Scientist: The target is a nuclear transport factor 2 family protein from Actinomycetes.

Target sequence: MTDVPVEALEERRRRALLSGDAAELARLMDEDCVYIHSSGFIDSGRNMIDKIERGDVRYHRLDFADESVHHLPTTTVFVYRQIADMELKGLPHGSDTLCSAVWATDAAGGARLISFHSAFMERAA

Starting minibinder: MRRRRRRRRYTKVSLRTPDGRVTTLYAEIRALDLAWDPDVKFEITRERLPDGSVVTIGTVEVEEEV

Colleague: All the structures and binding effects here come from computation, not measurement.

Scientist: Take binder mutations L32→M and D37→E together. Helix residue L32 rests against target F120, while loop residue D37 contacts target F41 and makes a backbone hydrogen bond to K89. Does predicted affinity rise or fall?

Colleague: It falls sharply, so the starting design remains our template. The variant has no reliable pose, which leaves the cause unclear.

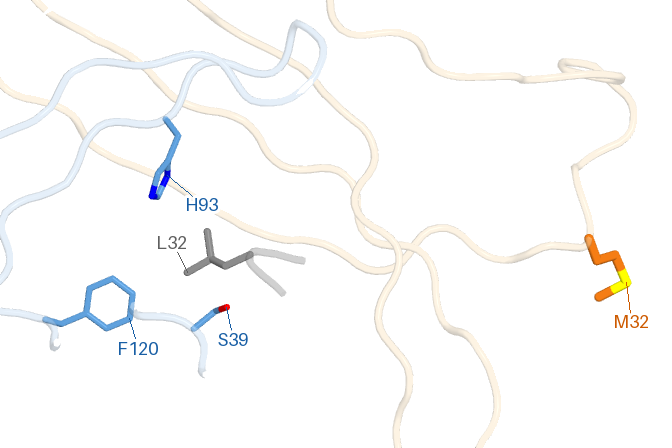
L32→M overlaid on the earlier design's pose, with the old side chain gray, the new one orange and target S39, H93 and F120 blue. These views use one predicted model apiece and draw its polar contacts as dashes; the description keeps to bonds found in a majority of the models.

Scientist: In the first strand, K12 lies against target L91 and H93 and hydrogen-bonds to the P92 backbone. Before I order K12→L, is it expected to hurt binding?

Colleague: No, it helps in the prediction, and becomes the template. L12 only grazes target P92, but binder T24 now contacts H93 and hydrogen-bonds to it and the G94 backbone. Removing the long, charged lysine may let T24 settle there.

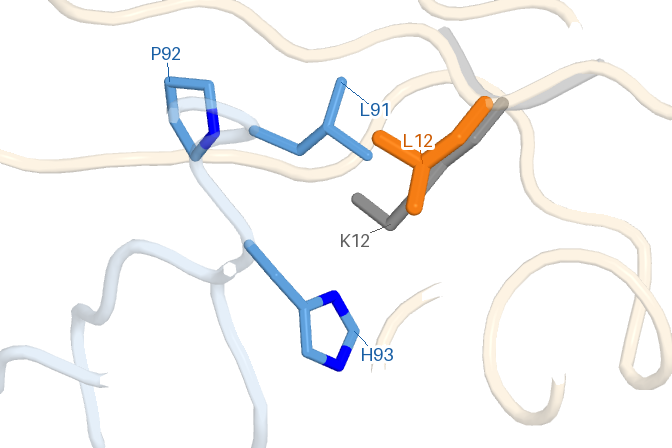
K12→L beside target L91, P92 and H93.

Scientist: Next are E28→D in a loop and I57→V in the fourth strand, where neither original residue steadily touches the target. True or false: predicted binding weakens.

Colleague: False, it tightens, and both mutations carry forward. Neither new residue makes steady contact, though binder L12 now meets target L91. The effect is probably indirect, and I can't assign it to either mutation.

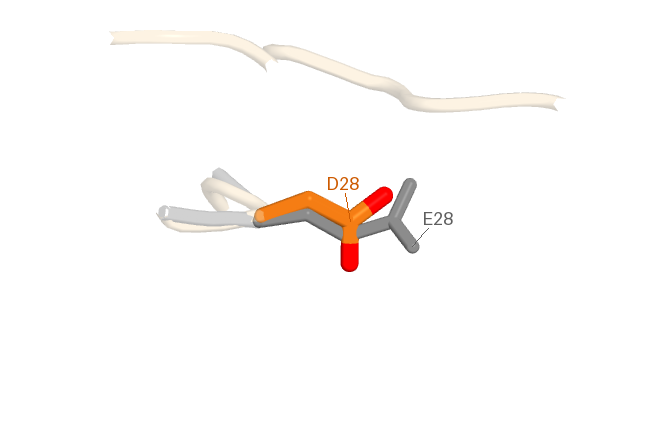
E28→D, with no target residue near enough to draw.

Scientist: What about R16→E with P38→L? In this template, strand residue R16 grazes target H60 and P92, and loop residue P38 brushes F41, K51, R54 and K89. Gain or loss?

Colleague: A predicted loss, so we keep the template. E16 contacts target P92, and L38 reaches K51 and D56. Those contacts don't explain it, though reversing a charge near target E87 or losing proline's rigidity could be costly.

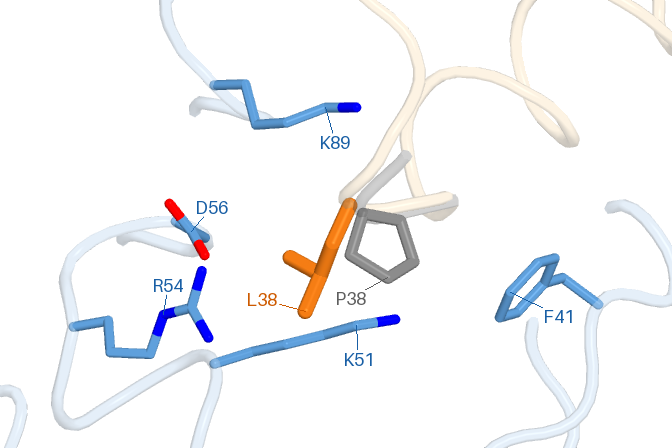
P38→L with target F41, K51, R54, D56 and K89.

Scientist: Consider L12→M with V22→R. L12 touches target L91. V22, in the second strand, nestles against target D85, P92, H93 and G94, with a backbone hydrogen bond to D85. Would the pair hurt?

Colleague: Yes, modelled binding suffers badly. M12 shifts to target H93, which binder T24 stops packing against. R22 forms salt bridges with target D85 and E87 but leaves H93 and G94. Close fit may matter more here than charge pairing, though either mutation could be responsible.

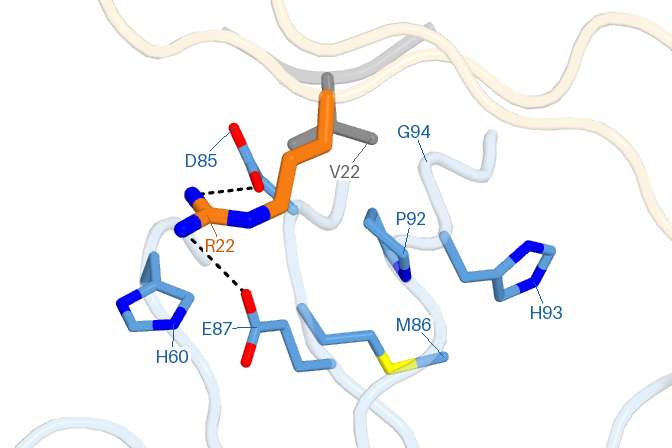
V22→R among target H60, D85, M86, E87, P92, H93 and G94.

Scientist: Now V22→I at that same site, plus K41→D, where the loop lysine has no steady target contact. True or false: this binds less tightly.

Colleague: False, it's predicted to bind more tightly and becomes the template. I22 keeps all of valine's contacts, and D41 forms a salt bridge with target K89. The binder's backbone bonds to K89 rearrange, with P38 gaining one as A35 and D37 lose theirs, and binder D33 loses its bond to target S39. Fuller packing or the new charge pair could account for the gain.

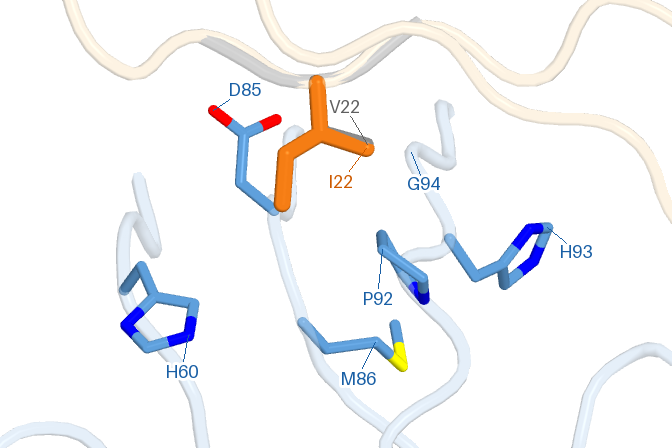
V22→I among target H60, D85, M86, P92, H93 and G94.

Scientist: Then take I22→L with A35→L. I22 holds those contacts from target D85 to G94, and helix residue A35 touches target L88. Does affinity go up or down?

Colleague: Far down, in the prediction. L35 reaches target L91 as well as L88, but L22 loses G94 and the backbone bond to D85. Binder S14 also loses its bond to target P92. Position 22 may need the beta-branching of valine or isoleucine, or position 35 may lack room for leucine.

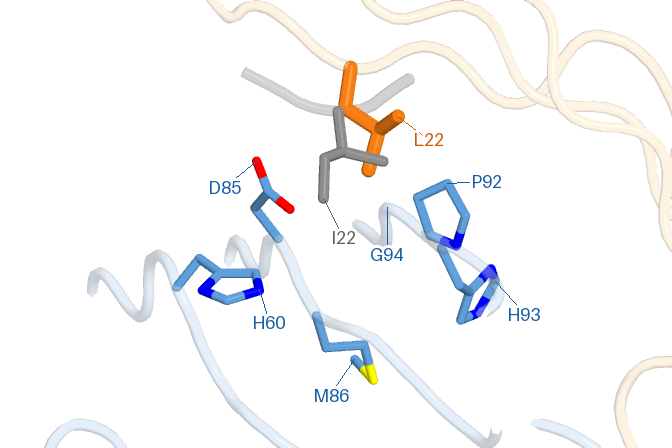
I22→L with target H60, D85, M86, P92, H93 and G94.

Scientist: R21, in the second strand, lies against target R61 despite their like charges, and D41 pairs with target K89. Would ordering R21→Y with D41→S cost us binding?

Colleague: Yes, it's predicted to. Y21 still lies against target R61, while S41 has no steady contact. Any relief from repulsion apparently fails to offset the loss of the arginine, the salt bridge or both.

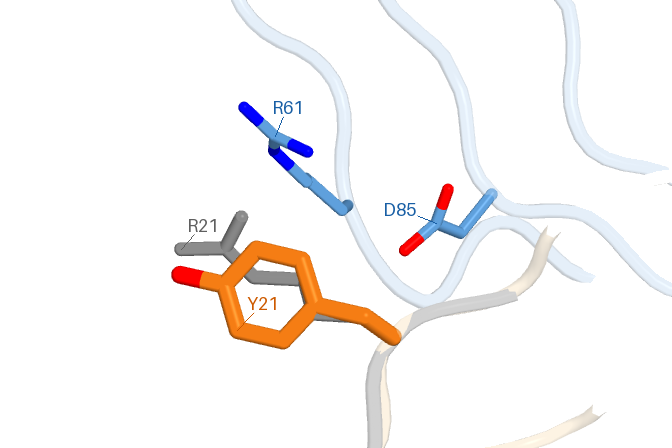
R21→Y near target R61 and D85.

Scientist: G58, in the fourth strand, just brushes target L91. True or false: G58→Q weakens binding.

Colleague: True, predicted binding drops steeply, and no dependable pose emerges. A glutamine there may crowd target L91 or disturb the binder's own fold.

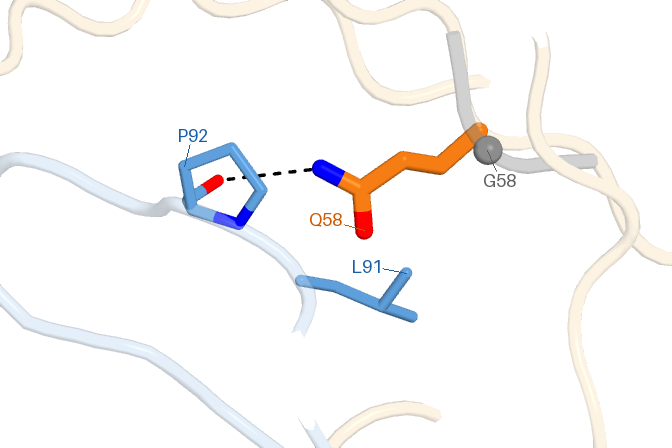
G58→Q near target L91 and P92.

Scientist: Loop residue D37 rests on target F41. Does D37→A gain or lose affinity?

Colleague: Neither, by the prediction, so the template stands. A37 still touches target F41 and adds a backbone bond to K89, while binder P38 and D41 lose their links to K89. The carboxylate seems dispensable, and the loop appears able to hold that lysine in different ways.

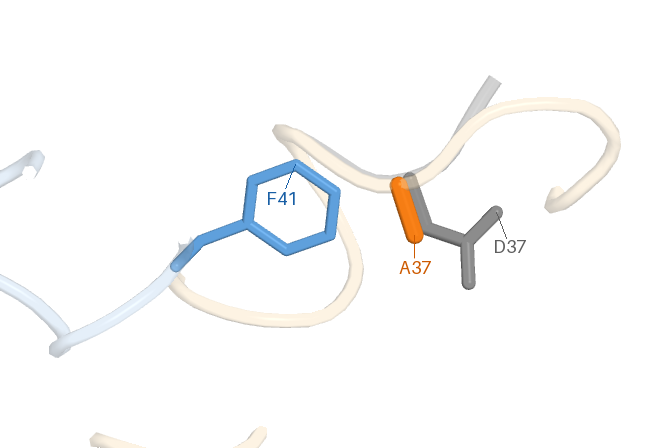
D37→A beside target F41.

Scientist: In the helix, I29 touches target F120. W36 sits among target H37, F41, V57, M86 and L88, with a backbone bond to K51. Would I29→P with W36→H hurt?

Colleague: Yes, computed binding suffers greatly. P29 loses target F120, and H36 no longer reaches V57 or M86. Histidine probably underfills this largely hydrophobic pocket, and proline may also distort the helix.

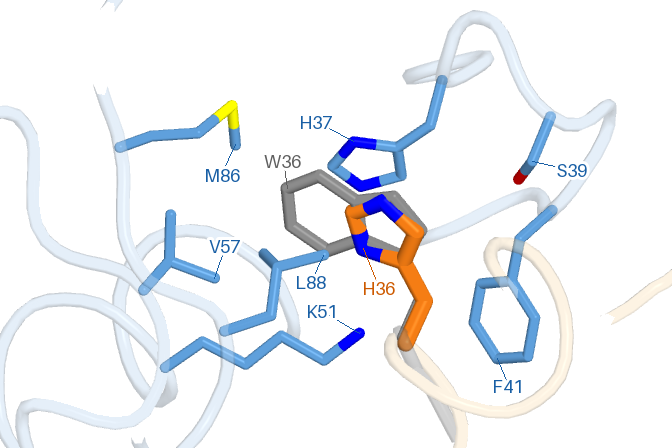
W36→H among target H37, S39, F41, K51, V57, M86 and L88.

Scientist: R46, in the third strand, hydrogen-bonds to the backbone of target G90. True or false: R46→K binds less tightly.

Colleague: False, predicted binding is roughly equal, and we keep arginine. K46 only skims target G90 and P92, so that hydrogen bond probably contributes little.

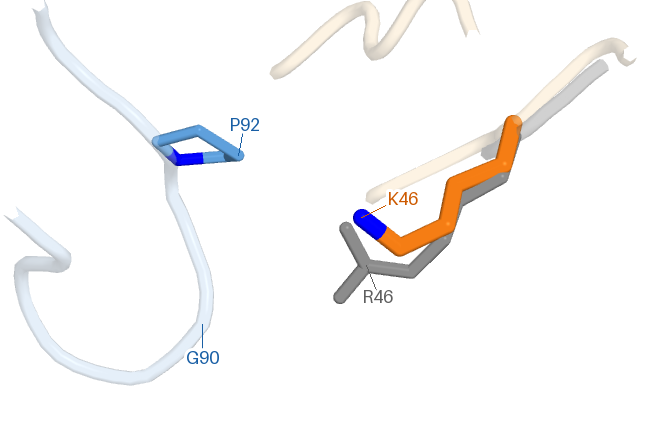
R46→K near target G90 and P92.

Scientist: Back to R21, which lies against target R61. Does R21→E alone raise or lower affinity?

Colleague: It lowers predicted affinity. E21 hardly touches target R61 or D85, and forms no salt bridge. Since the tyrosine variant also fares worse, arginine may offer a particular fit against R61, or a charge that suits nearby D85.

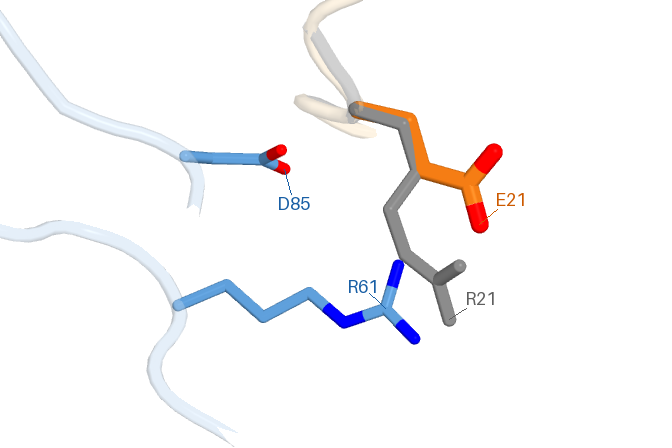
R21→E near target R61 and D85.

Scientist: In the current template, R16 forms a salt bridge with target E87, and L32 contacts target H93 and F120. Before I order R16→N with L32→Q, does it hurt?

Colleague: Yes, the predicted loss is large. N16 gives up the salt bridge and merely grazes target P92. Q32 keeps leucine's partners but puts a polar amide against their rings. Either change could be costly.

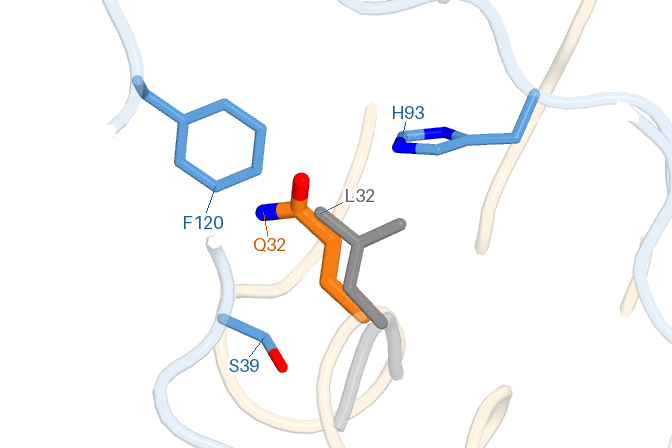
L32→Q with target S39, H93 and F120.

Scientist: True or false: D41→W, replacing the aspartate that pairs with target K89, weakens binding.

Colleague: False, modelled binding is about the same, so D41 stays. W41 makes no steady contact, while binder D33 and D37 regain hydrogen bonds to target S39 and K89, respectively. The salt bridge looks replaceable, which hints that I22 and Y21 matter more than their partner mutations at position 41.

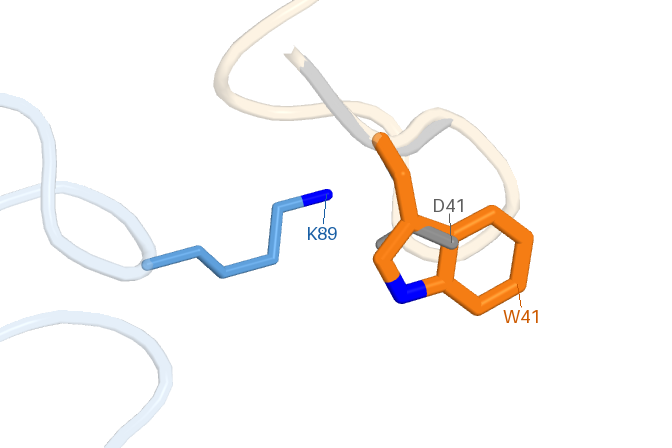
D41→W near target K89.

Scientist: I44, in the third strand, lies against target G90 and L91. Is I44→T a gain or a loss?

Colleague: A predicted loss, even though binder W36 picks up target M48. T44 scarcely reaches target L91. Threonine keeps the branching but is smaller and more polar, so it probably covers that leucine poorly.

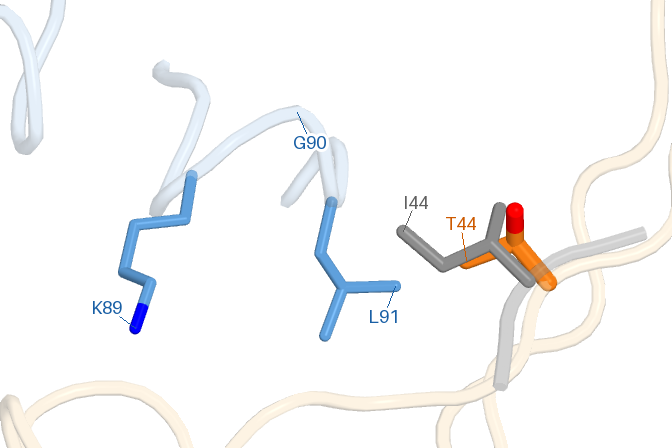
I44→T beside target K89, G90 and L91.

Scientist: L32 contacts target H93 and F120, and A35 touches target L88. Would L32→K with A35→T damage binding?

Colleague: Yes, severely, according to the prediction. T35 still touches target L88, but K32 keeps only F120, and binder T24 loses its hold on H93. A charge may disrupt the packing around that histidine, or threonine may suit the helix poorly.

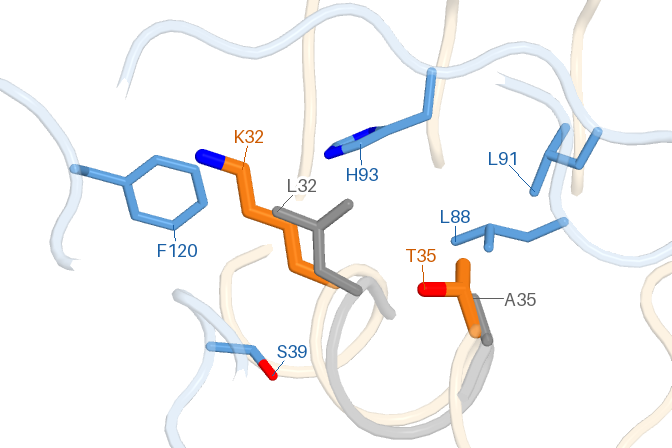
L32→K and A35→T with target S39, L88, L91, H93 and F120.

Scientist: Which design comes out best overall?

Colleague: The template carrying K12→L, V22→I, E28→D, K41→D and I57→V. It's predicted to bind far better than the starting design, with a confidently modelled interface.

Final sequence: MRRRRRRRRYTLVSLRTPDGRITTLYADIRALDLAWDPDVDFEITRERLPDGSVVTVGTVEVEEEV

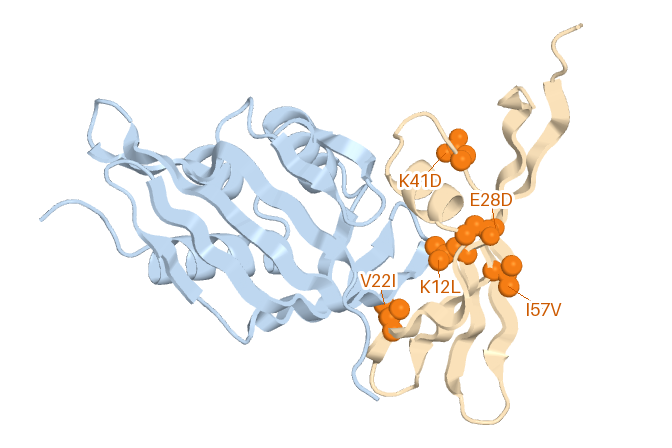
The final complex, with the target pale blue, the binder pale orange and side chains that differ from the start as orange spheres.

Scientist: So what does this target want from a binder?

Colleague: The predictions favor a close, largely hydrophobic fit around target residues D85 to G94. Binder L12 and I44 cover target L91, a beta-branched residue at 22 lies against P92 to G94, and T24 hydrogen-bonds to H93 and G94. In the helix, they favor tryptophan at 36 for the pocket around target F41, V57 and M86, leucine at 32 against H93 and F120, and alanine at 35 against L88. Arginine looks preferable at binder position 21, and probably at 16, opposite target E87. The evidence for 16, 22, 32, 35 and 36 comes only from paired mutations, so it's less certain.

Binder positions 37, 41 and 46 tolerate some substitutions with little predicted effect. The predictions argue against bulk at 58, polar replacements at the hydrophobic contacts, and trading a snug fit for extra salt bridges.